Scientist: Which surface does this nanobody cover on the SEC-C domain-containing protein?

Colleague: A helix and the neighbouring strands, where aromatic side chains lie among charged ones. All structures and outcomes here are computed, not measured.

Scientist: The target is MKEANLCPCGSGKMYAQCCELYHKNYNAPTCETLMRSRYSAFVFGLIDYLYETTHPSHRTKKLKEEITFTCKGLAWTKLEVLETWQGGENDKVGKVSFRASYVQDGHEGLHGEHSRFKRYGKAWMYVDGEVKGE

The starting nanobody, numbered sequentially rather than by an antibody scheme, is QVQLQESGGGLVQAGGSLRLSCAASGSISDNVYTGWYRQAPGKQRELVAHSIFDRLIAYADSVKGRFTISRDNAKNTVYLQMNSLKPEDTAVYYCNAQDSDYDGKRSTYWGQGTQVTVSS

Predicted structure:
């Protein structure tokens, strides 16, 4: 089915014309685009992309371990972007609210987050997020 | 070697509350995955709640709205607050933790369990 090549981020585009571009070039132009590309990176296990797009001020010593578990210990099944605040091509900061569905060892979960993004140089970077219990 | 020690179980009347604690010894720092499971007599062990990085939190449908998982990072302790208890919640409750080493391999640890009995 053609759906197998759709980008996991839920944009409706094929992966090759969506998040793959950012996975190759590390150049997501907005914080929403970065967030969608990071979700797809979790789905595909692109650990280096996730590490390198985390703002250096928030790269904890356990970060790669956490990324690895999130990629390999979970199955992400759906992303819903809810709202954005700033984070456009001309902005220096931004926020994205989203919900992501997952399965861990056969158990369904739903993760909600208000995520903060900042530029580091020209690149958008994930900083941290406030978890939304729902 | 990591050890998990549950506490806080006991006998409680229906409608009552208990708080279970799970204290970790050894090197289970950061608690990549922590969870509570339960096993009633004659049944398979089932997930009650999990917390992954203290960020990805999920509950079994049967306990949603009544149970809350939380943790105290300074004490390396995980809690399960159980409110509005029902006789169906009677079980041995087990703490579970998982770590991921630097190579991405997982280690899984289980406590010995604490009995919770809810009388009607």
């Amino acid at each position: 089915m053609k759906e197998a090549n759709l980008c996991p981020c839920g944009s409706g585009k094929m992966y090759a014309q969506c998040c793959e571009l950012y996975h190759k070039n590390y150049n997501a132009p907005t914080c929403e685009t970065l967030m969608r590309s990071r979700y797809s990176a979790f789905v595909f296990g692109l650990i280096d992309y996730l590490y390198e797009t985390t703002h250096p001020s928030h790269r904890t010593k356990k970060l790669k371990e956490e990324i690895t578990f999130t990629c390999k210990g979970l199955a992400w099944t759906k992303l819903e972007v809810l709202e954005t605040w700033q984070g456009g091509e001309n902005d220096k900061v931004g926020k994205v609210s989203f919900r992501a569905s997952y399965v861990q060892d056969g158990h369904e979960g739903l993760h909600g987050e208000h995520s903060r993004f900042k530029r580091y140089g020209k690149a958008w970077m994930y900083v941290d997020g406030e978890v939304k219990g729902e | 070697q990591v050890q998990l020690q549950e506490s806080g179980g006991g006998l409680v009347q229906a409608g009552g509350s208990l708080r279970l604690s799970c204290a970790a010894s050894g090197s289970i720092s950061d608690n990549v995955y922590t969870g509570w499971y339960r096993q009633a007599p004659g049944k398979q062990r089932e997930l009650v709640a999990h917390s992954i990085f203290d960020r990805l939190i999920a509950y079994a449908d049967s306990v949603k709205g009544r149970f809350t998982i939380s943790r105290d990072n300074a004490k390396n302790t995980v809690y399960l607050q159980m409110n509005s208890l029902k006789p169906e919640d009677t079980a041995v409750y087990y703490c579970n933790a998982q770590d991921s080493d630097y190579d991405g391999k997982r280690s899984t640890y289980w406590g010995q369990g604490t009995q919770v009995t809810v009388s009607s």

Do the replacements Phe53→Pro, Arg55→Thr and Asp99→Glu sacrifice binding strength?

Colleague: Yes, predicted strength falls sharply, and no reliable pose emerges. In the starting binder, CDR2's Phe53 rests on target Glu66 and Phe69, while Arg55 forms a salt bridge with target Glu113. Proline and threonine probably cannot supply that ring and charge.

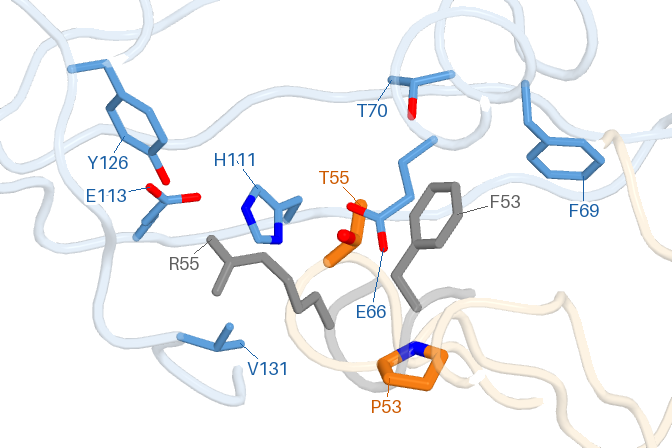
Arg55→Thr and Phe53→Pro overlaid on the earlier pose near target Phe69 and Glu113, with old side chains gray, new ones orange and target residues blue. Here and below, any dashes link polar atoms that lie close in one sampled model; the text counts only contacts that most of the models share.

Scientist: Verdict on Thr34→Met, Asp54→Gly, Gln98→Arg and Tyr102→Glu?

Colleague: Very detrimental in the prediction, with no dependable pose. These binder residues touch the target little or not at all, so contacts don't explain it.

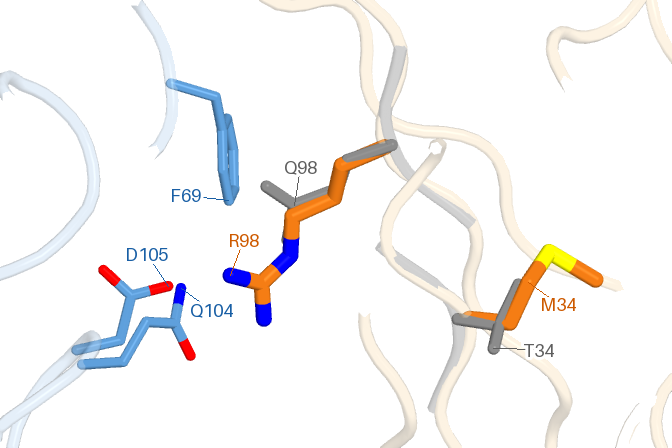
Gln98→Arg and Thr34→Met overlaid near target Phe69, Gln104 and Asp105.

Scientist: Do Ser29→Asp, Ser100→Val and Arg106→Ile make a better binder?

Colleague: Yes, a far better one by prediction, and it becomes the current lead. Both serines only graze the target. Now CDR1's Asp29 pairs with target Lys62, despite nearby Glu65. In CDR3, Val100 packs against target Glu65 and Phe69, and Ile106 keeps arginine's contact with Phe69 while adding Lys72. Nonpolar cover plausibly suits that aromatic ring, though the replacements share the credit.

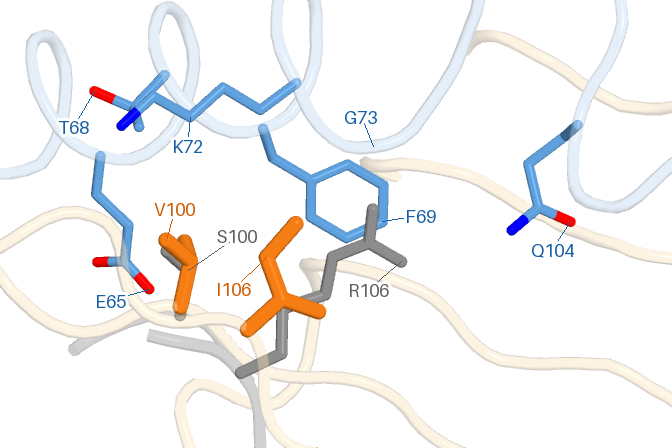
Arg106→Ile and Ser100→Val beside target Glu65, Phe69 and Lys72.

Scientist: Are His50→Tyr, Phe53→Pro, Leu56→Arg and Asp103→Thr likely to hurt the interaction?

Colleague: Yes, they are expected to hurt badly, and the pose is uncertain. In the current lead, His50 hydrogen-bonds to target Tyr102, and Leu56 nestles among target Trp76, Tyr102 and His111. Arginine may put a charge where a nonpolar group fits.

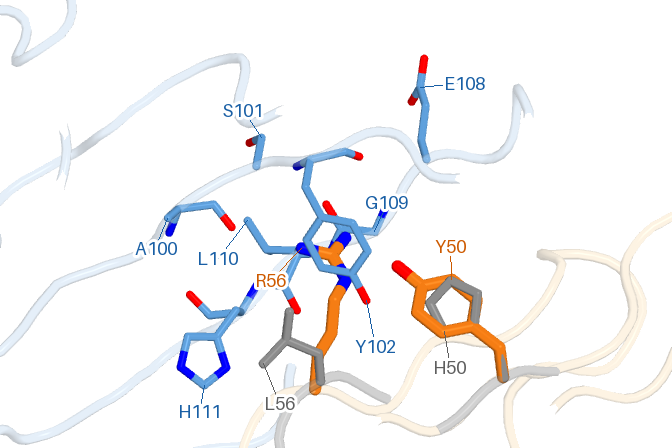
Leu56→Arg and His50→Tyr overlaid near target Tyr102 and His111.

Scientist: What's the likely effect of Tyr33→Phe, Ile52→Val, Arg55→Phe and Leu56→Gln?

Colleague: A large predicted loss, without a trustworthy pose. Phenylalanines can make neither Tyr33's hydrogen bond to target Gln104 nor Arg55's salt bridge. Valine offers target Phe69 less surface, and glutamine brings polarity into the aromatic cluster. Any could contribute.

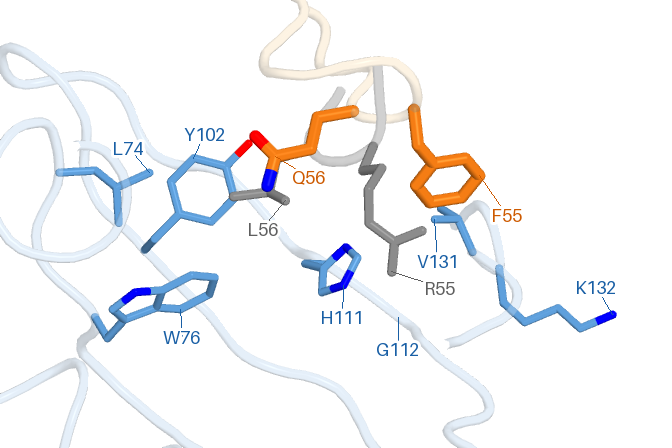
Arg55→Phe and Leu56→Gln overlaid near target Trp76, Tyr102 and Val131.

Scientist: Do His50→Asn, Leu56→Tyr, Ile57→Val and Val100→Ile push affinity up or down?

Colleague: Far down, as modelled. Tyr56 touches more of the target, but Asn50 trades target Tyr102 for Gln104 and Asp105, Ile100 leaves Phe69, and binder Tyr33 loses Gln104. The new contacts apparently don't compensate.

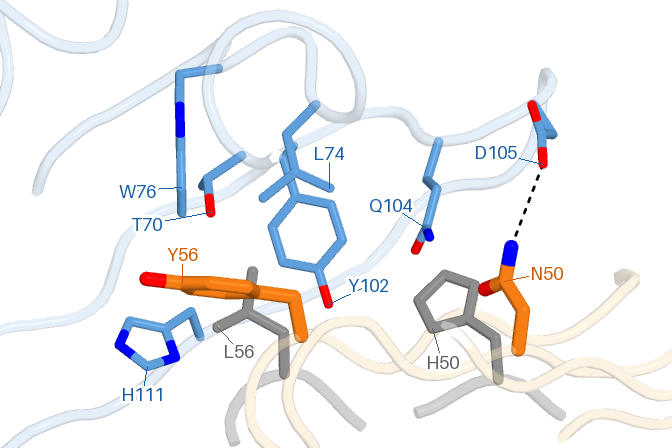
Leu56→Tyr and His50→Asn beside target Trp76, Tyr102 and Gln104.

Scientist: Do Tyr33→Arg and Phe53→Met cost binding strength?

Colleague: Yes, a great deal of predicted strength. The binder docks differently, with Arg33 against target Phe44 and Met53 against target Asn5 and Tyr15. Both original rings lie on target Phe69, so they may help anchor the pose.

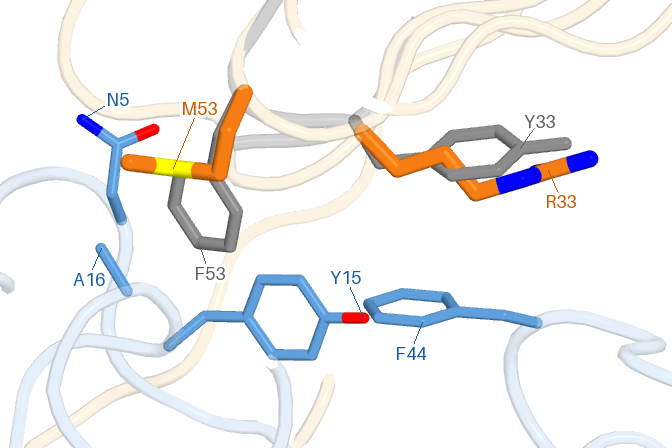
Phe53→Met and Tyr33→Arg, with the designs superimposed, near target Asn5, Tyr15 and Phe44.

Scientist: Your verdict on Tyr33→Arg with Val100→Glu?

Colleague: Strongly detrimental, says the model, which settles on no pose. Both residues covering target Phe69 become charged, and Glu100 would also face the like charge of target Glu65.

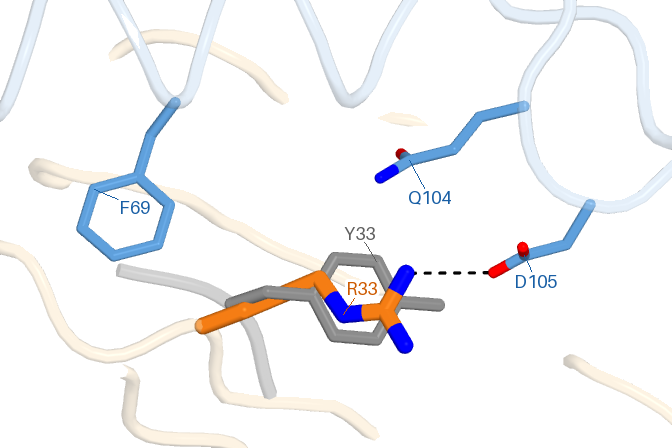
Tyr33→Arg near target Phe69, Gln104 and Asp105.

Scientist: Do Leu56→Met and Ala58→Ser improve the binder?

Colleague: Yes, predicted binding improves, making this the current lead. Flexible, nonpolar Met56 keeps leucine's contacts with target Trp76, Tyr102 and His111. Ala58 only brushes the surface, whereas Ser58 hydrogen-bonds to target His107. Binder Gly104 also gains a backbone hydrogen bond to target Lys72. Neither replacement is tested alone.

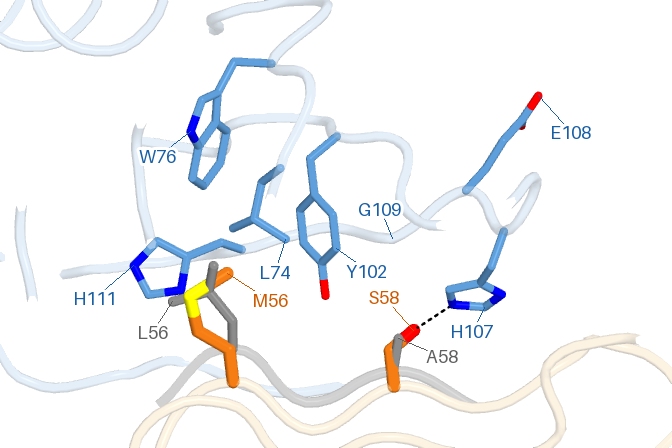
Leu56→Met and Ala58→Ser beside target Trp76, Tyr102, His107 and His111.

Scientist: Would Asp29→Gly, Phe53→His and Ser58→Val harm the interaction?

Colleague: Yes, severely, in the prediction. The pose changes, placing His53 against target Glu52 and Arg59, and Val58 against target Lys122. Giving up the Lys62 salt bridge, Phe69 packing and His107 hydrogen bond together may undermine the original fit.

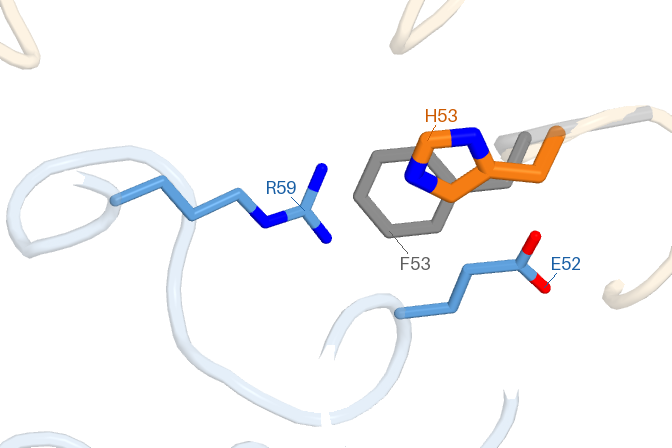
Phe53→His, with the designs superimposed, near target Glu52 and Arg59.

Scientist: What should I expect from Gly104→Tyr and Ser107→Asn?

Colleague: No real change in predicted binding, so neither is kept at this step. Tyr104 retains the backbone bond to target Lys72 and adds packing on target Lys64 and Thr68. Binder position 107 makes no lasting contact either way. Extra contact need not pay.

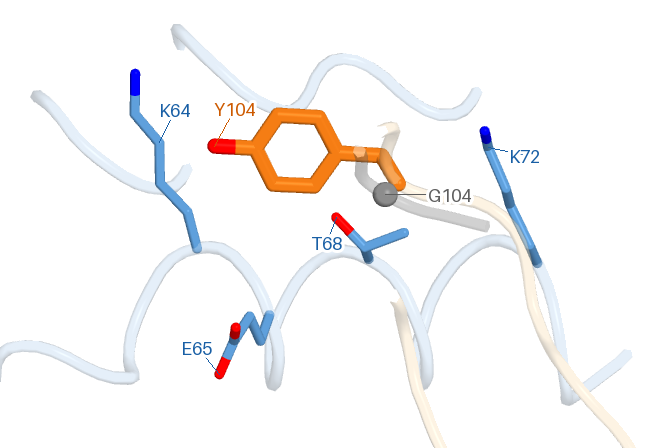
Gly104→Tyr beside target Lys64, Thr68 and Lys72.

Scientist: Which way do Asn31→Ile, Val32→Leu, Gln98→Lys and Gly104→Tyr move affinity?

Colleague: Up, as computed, and this becomes the current lead. Leu32 lies along target Glu65 and Glu66, where valine touches Phe69. Lys98 keeps glutamine's packing on Phe69, Tyr104 repeats its contacts, and Ile31 stays clear. Binder His50 gains a hydrogen bond to target Gln104, while Asp29 swaps its Lys62 salt bridge for a backbone bond. The previous step suggests tyrosine alone doesn't explain the gain.

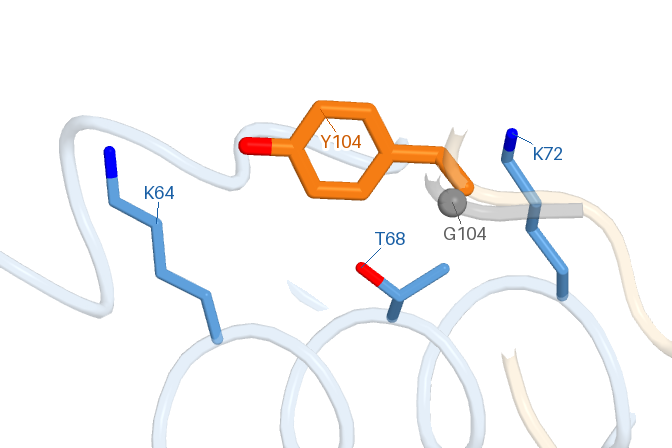
Gly104→Tyr near target Lys64, Thr68 and Lys72.

Scientist: Do Leu32→Ile, Ile52→Leu, Ser58→Asn and Tyr59→Arg sacrifice strength?

Colleague: Yes, the predicted loss is large, although Arg59 gains a salt bridge with target Glu134 and Leu52 keeps isoleucine's partners. Asn58 abandons target His107 for the Glu108 backbone, Ile32 leaves Glu66, and the binder's framework Tyr37 loses target Asp105. Those losses may outweigh the new bridge.

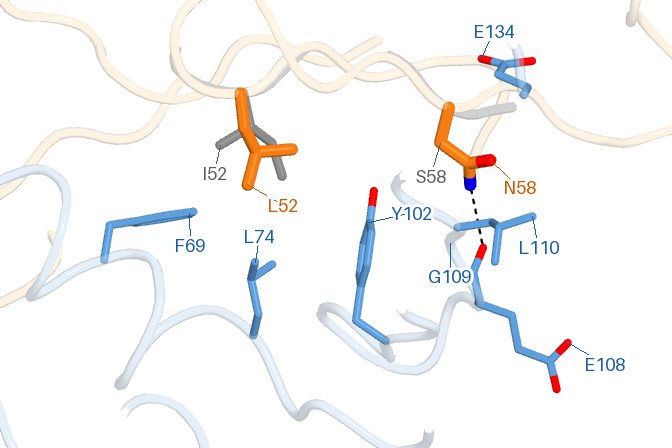
Ser58→Asn and Ile52→Leu beside target Phe69, Leu74 and Glu108.

Scientist: And the verdict on Leu32→Tyr, Arg55→Lys and Lys98→Arg?

Colleague: Detrimental, by prediction. Tyr32 hydrogen-bonds to target Glu65 and Arg98 pairs with target Asp105, but binder Tyr33 and His50 lose their hydrogen bonds to target Gln104. Lys55 still touches target Val131, yet misses Glu113 and the Gly129 backbone. Arginine's longer, forked end may matter beyond its charge.

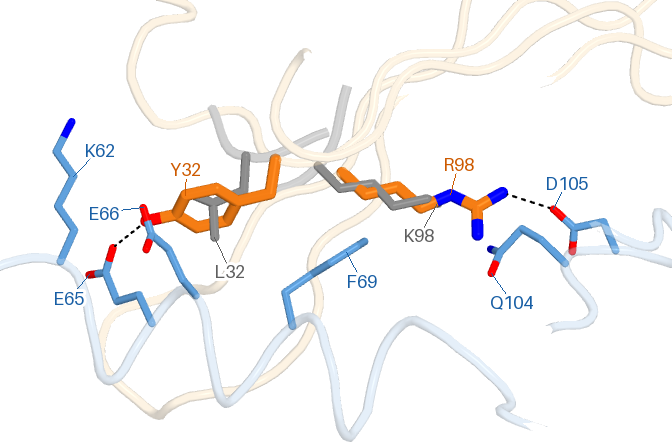
Leu32→Tyr and Lys98→Arg beside target Glu65, Phe69 and Asp105.

Scientist: Is the binder better with Tyr59→Leu, Lys98→Gln, Val100→His and Ile106→Asn?

Colleague: No, it is predicted to be far worse, with no convincing pose. In the current lead, Val100 and Ile106 give target Phe69 nonpolar cover, which polar histidine and asparagine probably spoil. Gln98 appears in earlier leads, so it is a weaker suspect.

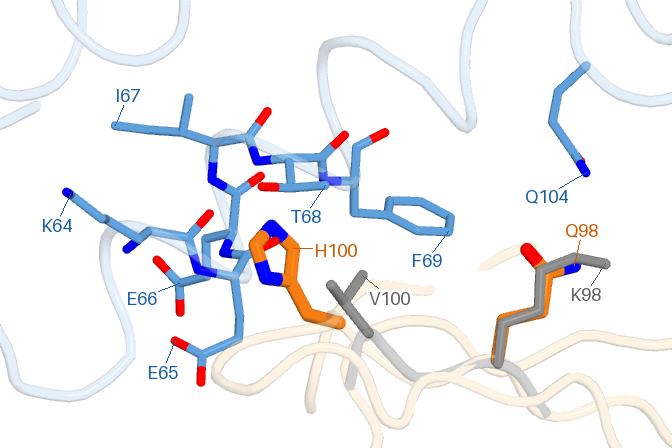
Val100→His and Lys98→Gln overlaid near target Glu65, Thr68 and Phe69.

Scientist: Are Leu32→Phe, Phe53→Tyr and Tyr104→Ala likely to hurt?

Colleague: Yes, the modelled drop is large. Tyr53 hydrogen-bonds to target Glu66 and Thr70 but comes off Phe69, which Phe32 touches instead of the glutamates. Ala104 keeps the backbone bond while losing target Lys64 and Thr68. Polar bonds may be a poor exchange for that packing.

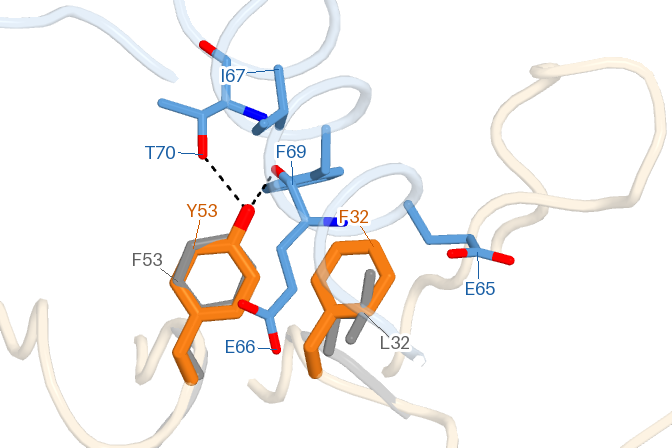
Phe53→Tyr and Leu32→Phe beside target Glu66, Phe69 and Thr70.

Scientist: Which design is best overall?

Colleague: The lead from the twelfth step, which also carries the replacements from the third and ninth. It has a confident modelled interface and is predicted to bind far better than the start.

Its sequence is QVQLQESGGGLVQAGGSLRLSCAASGSIDDILYTGWYRQAPGKQRELVAHSIFDRMISYADSVKGRFTISRDNAKNTVYLQMNSLKPEDTAVYYCNAKDVDYDYKISTYWGQGTQVTVSS

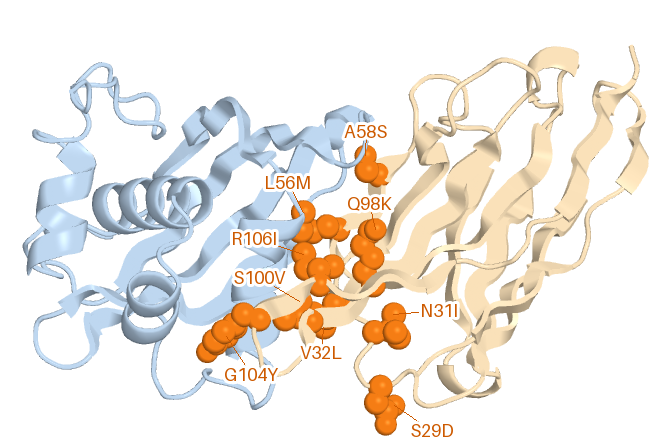
The whole final complex, with the target pale blue, the binder pale orange and side chains differing from the start as orange spheres.

Scientist: What does this target want from a binder?

Colleague: The predictions favor surrounding target Phe69 with the binder's aromatic Tyr33 and Phe53 and branched, nonpolar Ile52, Val100 and Ile106. For target Trp76, Tyr102 and His111, they favor methionine or leucine at binder position 56.

Around that core, they favor well-placed polar groups: binder Arg55 for target Glu113, Tyr33 and His50 for target Gln104 and Tyr102, small Ser58 for target His107, and CDR1 aspartates near target Lys62.

They disfavor charged or polar substitutes in the nonpolar core, losing Phe53 or Arg55, and adding bonds at the expense of existing packing. Since replacements come in groups, each position's preference remains an inference.